# Side-chain substitutions in a nanobody against a ribonuclease 3 domain

The starting design is a 122-residue nanobody (VHH) modelled against the double-stranded RNA-binding (DRBM) domain of ribonuclease 3 from Clostridium kluyveri. All structures and binding changes described here are computed, and none has been checked by measurement.

Target sequence: DYKTNLQEIVQQDGDIHIEYMLIKYEGPPHRRKFYTKVCVANNVMGSGVGYTKKESEQNAAQDALKKLKS

Starting design: QVQLQESGGGLVQPGGSLRLSCAASGYTGGIFGDNWVRQAPGEGREWVSGINGFDGATRYADSVKGRFTIARDNVKNTLYLLMDSLKSDDTAVYYCARITFNRVILRVRAYWGQGTQVTVSS

Numbering runs sequentially along each chain and follows no antibody scheme. The binder's CDR3 loop supplies most of the interface, covering target I9, V10 and I16, pairing two arginines with target D13, and reaching the helix end around target L68. CDR2 hydrogen-bonds to the backbone of target N42 and V44, while binder F32 and F54 rest against target M45. Each variant is built on, and compared with, the best design so far, called the incumbent.

## G to T at position 33

Compared with the incumbent, G to T at position 33 is predicted to bind more weakly. Binder G33, in CDR1, only grazes target N43, and the variant has no reliable pose. There may be little room for a side chain here.

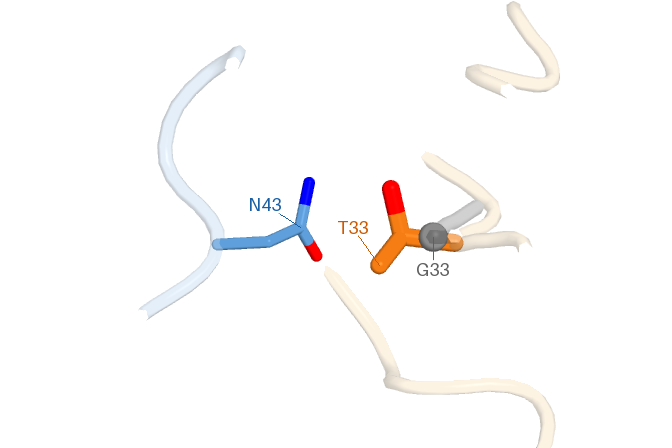
G to T at position 33 near target N43, overlaid on the earlier pose, with the old residue gray, the new orange and the target blue. Only one of the repeated predictions is pictured each time, with dashes for its possible hydrogen bonds; the description keeps to bonds found in a majority of the models.

## R to Y at position 109

Consider R to Y at position 109, which tends to leave predicted binding alone. Binder R109 forms a salt bridge with target D13, whereas tyrosine only brushes it, and binder R103 also stops packing against target L68. This salt bridge appears dispensable, but the incumbent stays.

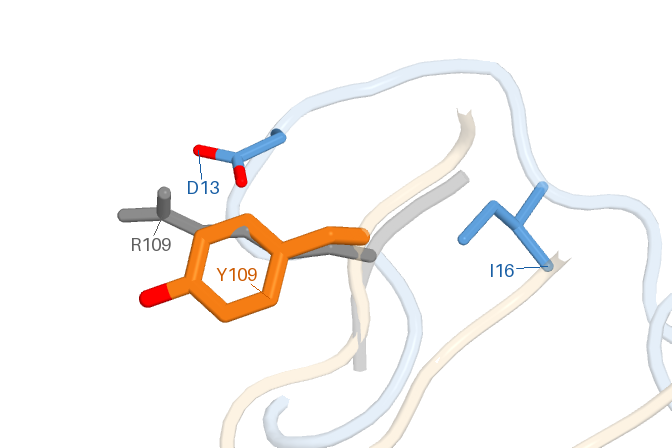
R to Y at position 109, with target D13 and I16.

## V to S at position 108

Against the target, V to S at position 108 makes for a worse predicted binder. Binder V108 sits against target V10 and I16, and the serine variant cannot be placed with confidence. A small hydroxyl side chain probably suits this hydrophobic patch poorly.

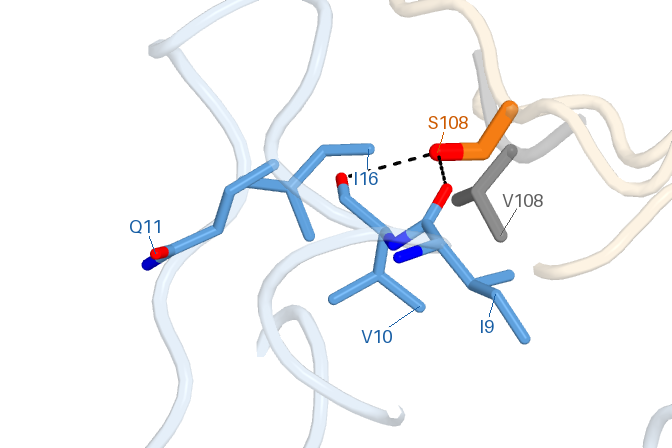
V to S at position 108, with target I9, V10, Q11 and I16.

## N to I at position 52 and R to L at position 103

With N to I at position 52 and R to L at position 103, computed binding is far weaker than the incumbent's. Binder N52 hydrogen-bonds to the backbone of target V44, and binder R103 to that of target L68 and S70. Neither aliphatic side chain can make such bonds, though the pose is uncertain and the two effects cannot be separated.

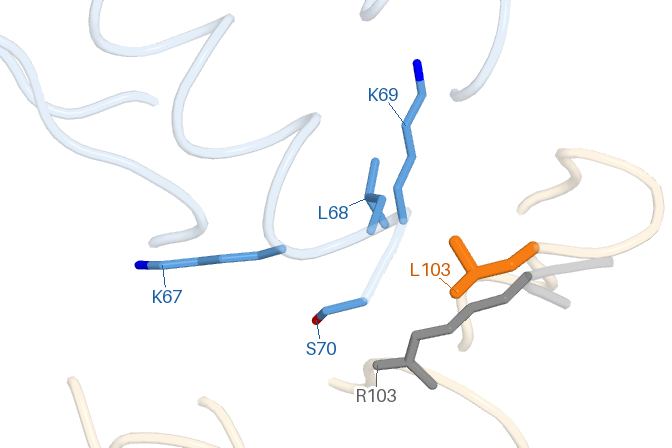
R to L at position 103, with target K67 through S70.

## I to T at position 99

I to T at position 99 tends to improve predicted binding. Like isoleucine, threonine lies against target A41, but it adds a hydrogen bond to target N43, which also gains one from binder N35. The hydroxyl plausibly satisfies the target's amide while the branched shape preserves packing. This variant becomes the incumbent.

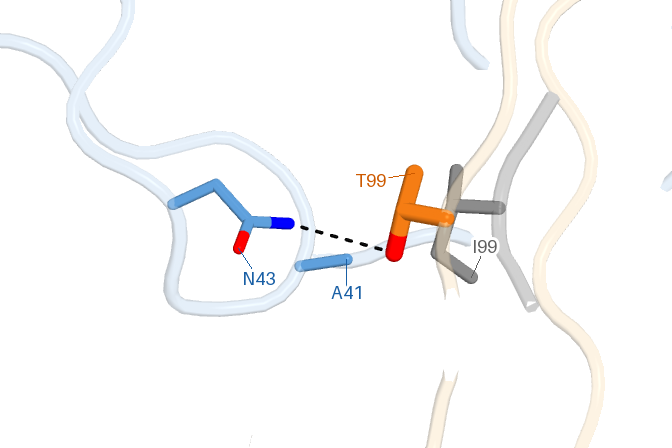
I to T at position 99, with target A41 and N43.

## G to D at position 33 and R to Y at position 103

Together, G to D at position 33 and R to Y at position 103 make for a much worse predicted binder. In the incumbent, G33 skims target N43 and R103 bonds to the backbone of target K67 and L68. No dependable pose emerges, so crowding at the first site and lost bonds at the second are both possible causes.

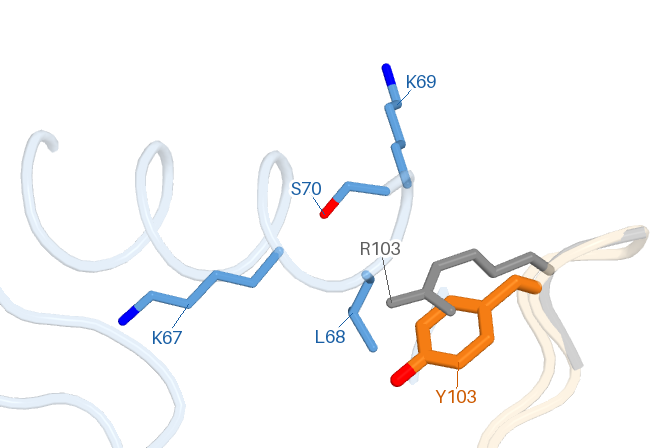
R to Y at position 103, with target K67 through S70.

## R to K at position 107

Set beside the incumbent, R to K at position 107 is predicted to be about equivalent. Lysine keeps the salt bridge and packing with target D13 but gives up arginine's contacts with target Q12. A positive charge may be the main requirement here. The incumbent retains R107.

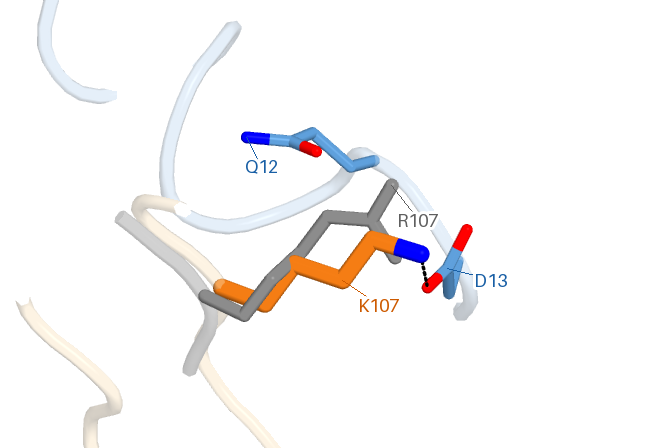
R to K at position 107, with target Q12 and D13.

## G to D at position 33 and F to Y at position 54

Consider G to D at position 33 with F to Y at position 54, which greatly worsens modelled binding. The pair adds a charge near target N43 and a hydroxyl to the ring that meets target M45, and yields no trustworthy pose. Every variant replacing binder G33 fares worse, which casts suspicion on the aspartate without clearing the tyrosine.

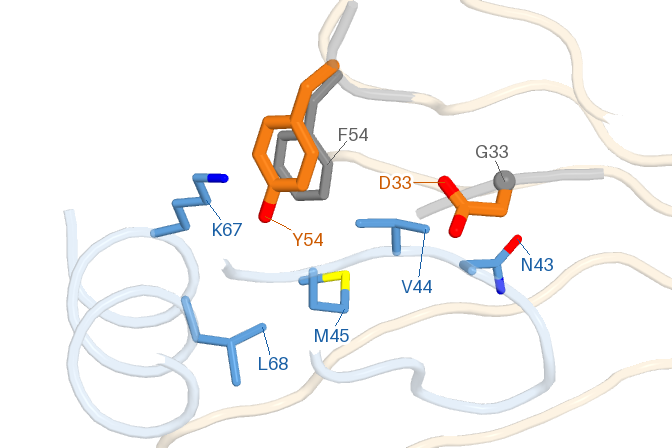
G to D at position 33 and F to Y at position 54, overlaid on the earlier pose, with target N43, V44, M45, K67 and L68.

## N to E at position 52

N to E at position 52 makes for a far worse predicted binder. Glutamate keeps the bond to the backbone of target V44 and additionally packs against and bonds to target N43. Binder N35 gains a bond to the backbone of target A41, while binder T99 loses its bond to target N43. These contacts do not explain so large a drop, though partly burying a charge may contribute.

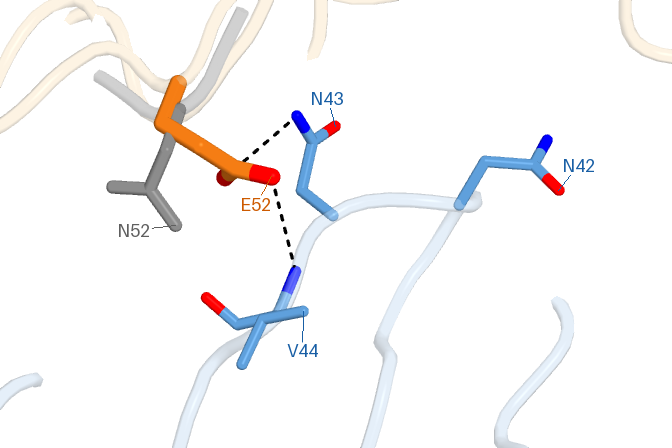
N to E at position 52, with target N42, N43 and V44.

## R to L at position 107 and V to I at position 108

Relative to the incumbent, R to L at position 107 with V to I at position 108 is computed to be far weaker. The pose is unresolved. Leucine cannot replace arginine's salt bridge to target D13 or its bond to target Q12, and isoleucine may overfill valine's place against target V10 and I16. Either could be responsible.

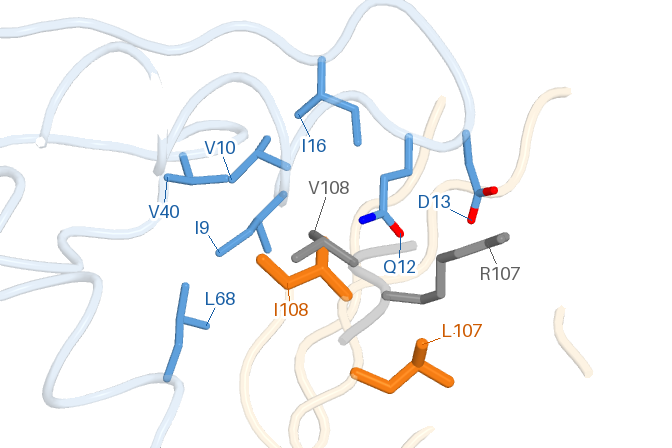
R to L at position 107 and V to I at position 108, with target residues including V10, Q12, D13 and I16.

## R to A at position 109 and A to V at position 110

Consider R to A at position 109 with A to V at position 110, which tends to improve predicted binding. Binder A109 gives up the salt bridge to target D13 and only grazes target I16. Binder V110 keeps alanine's contact with that isoleucine, perhaps covering it more fully, though neither substitution is tested alone.

Elsewhere, binder N35 and G53 gain hydrogen bonds to target A41 and N43, respectively. Binder F101 now reaches target V40, while binder F32 loses its packing. Both substitutions are carried forward.

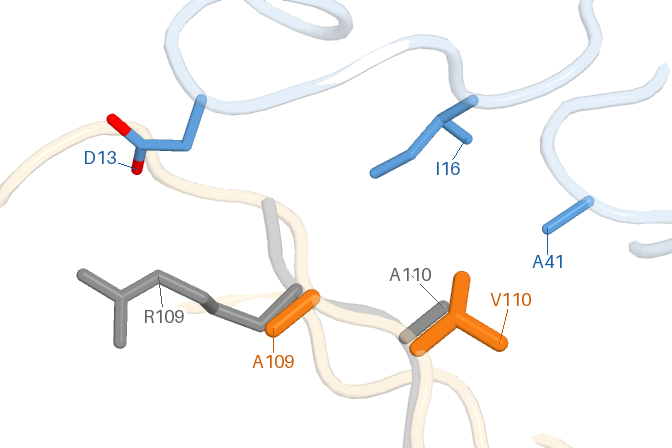
R to A at position 109 and A to V at position 110, with target D13, I16 and A41.

## A to G at position 57 and F to V at position 101

Against the target, A to G at position 57 with F to V at position 101 makes for a much worse predicted binder. Binder position 57 has no stable contact before or after. Binder F101 covers target V40, N43 and M45, whereas valine meets target L68, and binder R107 loses its bond to target Q12. Leaving the vacated patch unfilled may be costly, or glycine may loosen CDR2.

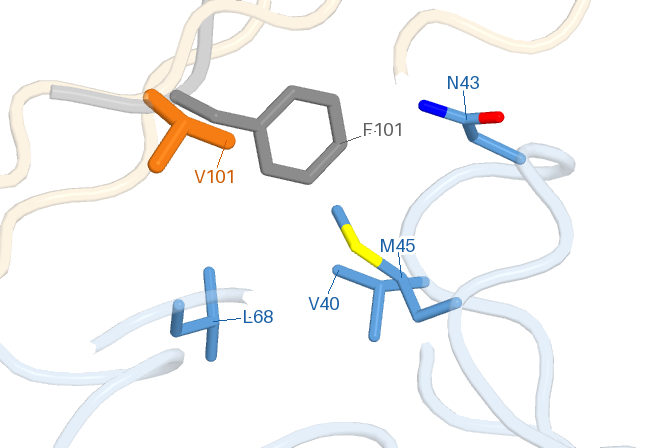
F to V at position 101, with target V40, N43, M45 and L68.

## R to V at position 59 and F to S at position 101

R to V at position 59 with F to S at position 101 is predicted to be far weaker than the incumbent. Binder R59 bonds to the backbone of target N42 and leans on target V44. Valine cannot supply that bond, and serine offers little in place of the ring against target V40 and M45. Without a reliable pose, both explanations remain tentative.

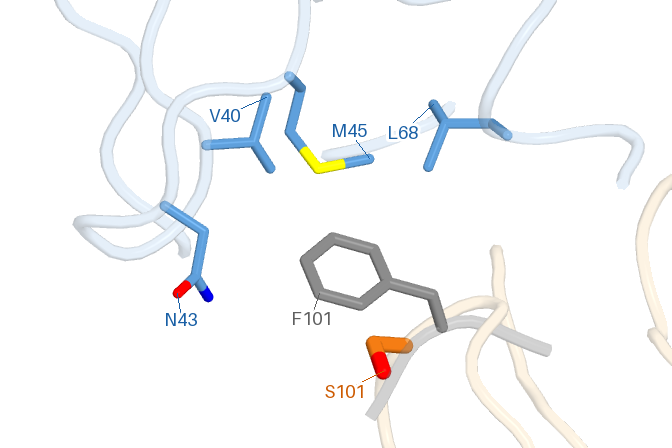
F to S at position 101, with target V40, N43, M45 and L68.

## L to G at position 106

Consider L to G at position 106, which sharply worsens computed binding. Binder L106 rests against target K69 and bonds through its backbone to target Q12, whereas glycine scarcely reaches target I9 and Q12. Contacts also rearrange around target A41 and N43, suggesting that leucine helps hold CDR3 in shape.

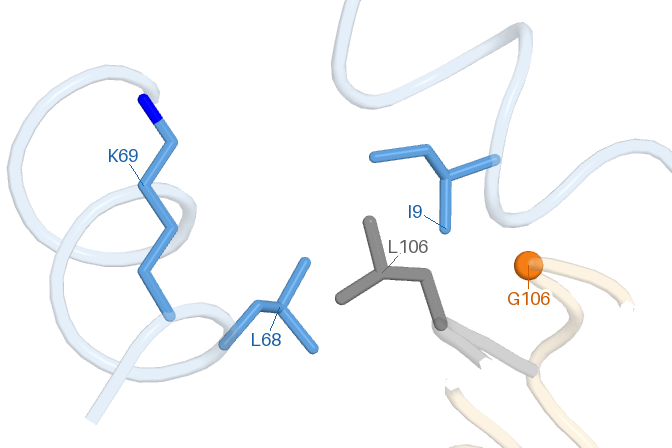
L to G at position 106, with target I9, L68 and K69.

## N to L at position 52 and F to L at position 101

N to L at position 52 with F to L at position 101 makes for a far worse modelled binder, with no settled pose. The first removes the amide that bonds to the backbone of target V44, and the second removes the ring covering target V40, N43 and M45. Their shares are unknown, although every variant replacing binder N52 falls steeply.

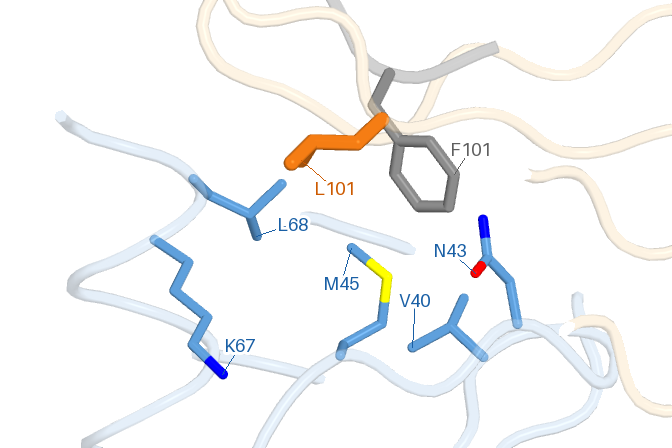
F to L at position 101, with target V40, N43, M45, K67 and L68.

## F to I at position 32 and F to V at position 101

Compared with the incumbent, F to I at position 32 with F to V at position 101 is predicted to bind more strongly. Binder V101 again meets target L68, but now binder I32 covers target N43 and M45, whereas the incumbent's F32 makes no lasting contact. Binder N35 and T99 regain bonds to target N43, and binder R103 to the backbone of target L68, although the bonds from binder N35 to target A41 and binder G53 to target N43 disappear.

Isoleucine plausibly fills the space left by the ring at position 101. The earlier valine variant also carries G57, however, so the comparison is imperfect. Both substitutions enter the incumbent.

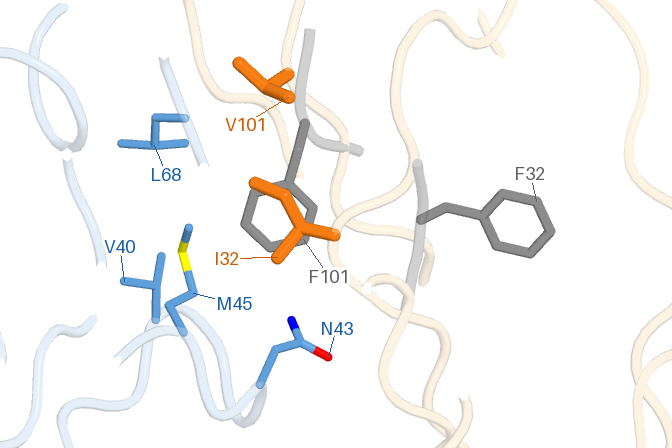
F to I at position 32 and F to V at position 101, with target V40, N43, M45 and L68.

## R to W at position 59 and R to N at position 103

R to W at position 59 with R to N at position 103 tends to worsen predicted binding. Tryptophan lies against target M21, C39 and V44 but loses the backbone bond to target N42. Asparagine bonds to the backbone of target S70, giving up arginine's packing and its bonds to target K67 and L68. The new contacts apparently do not repay those lost, and the incumbent stands.

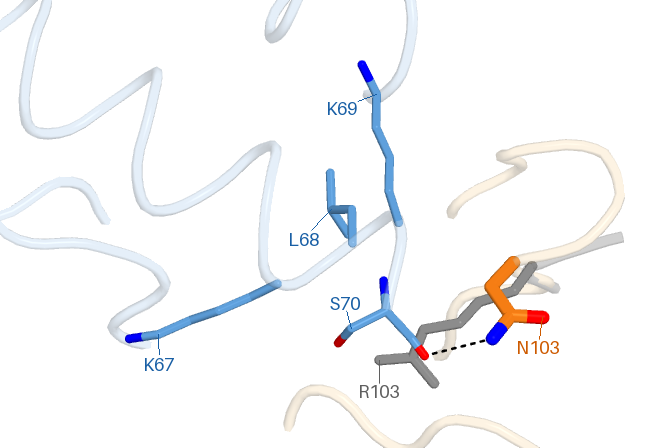
R to N at position 103, with target K67 through S70.

## The resulting design and what the target favors

The best design carries I32, T99, V101, A109 and V110. It is predicted to bind far better than the start, with a confidently modelled interface.

Final design: QVQLQESGGGLVQPGGSLRLSCAASGYTGGIIGDNWVRQAPGEGREWVSGINGFDGATRYADSVKGRFTIARDNVKNTLYLLMDSLKSDDTAVYYCARTTVNRVILRVAVYWGQGTQVTVSS

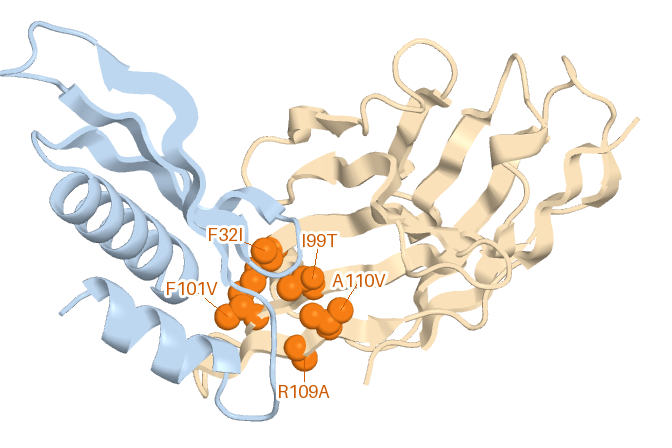
The final complex, with the target pale blue, the binder pale orange and the side chains that differ from the start as orange spheres.

The predictions favor hydrophobic cover on two surfaces. Binder L106, V108 and V110 meet target I9, V10 and I16, while binder I32, F54 and V101 cover target M45 and L68. Binder positions 32 and 101 are best chosen together, since V101 is favored only in the variant that also has I32.

For polar contacts, the predictions favor compact, neutral side chains at binder N35, N52 and T99, facing target N43 and the backbone of target V44. They also favor arginines at binder positions 59 and 103 to reach the target's backbone, and a positive charge at position 107 beside target D13. A second charge at position 109 appears unnecessary.

The predictions disfavor adding a side chain at binder G33, replacing N52 with an acidic or aliphatic residue, stripping the side chain from L106, or putting serine at position 108, although some of this evidence comes from paired substitutions.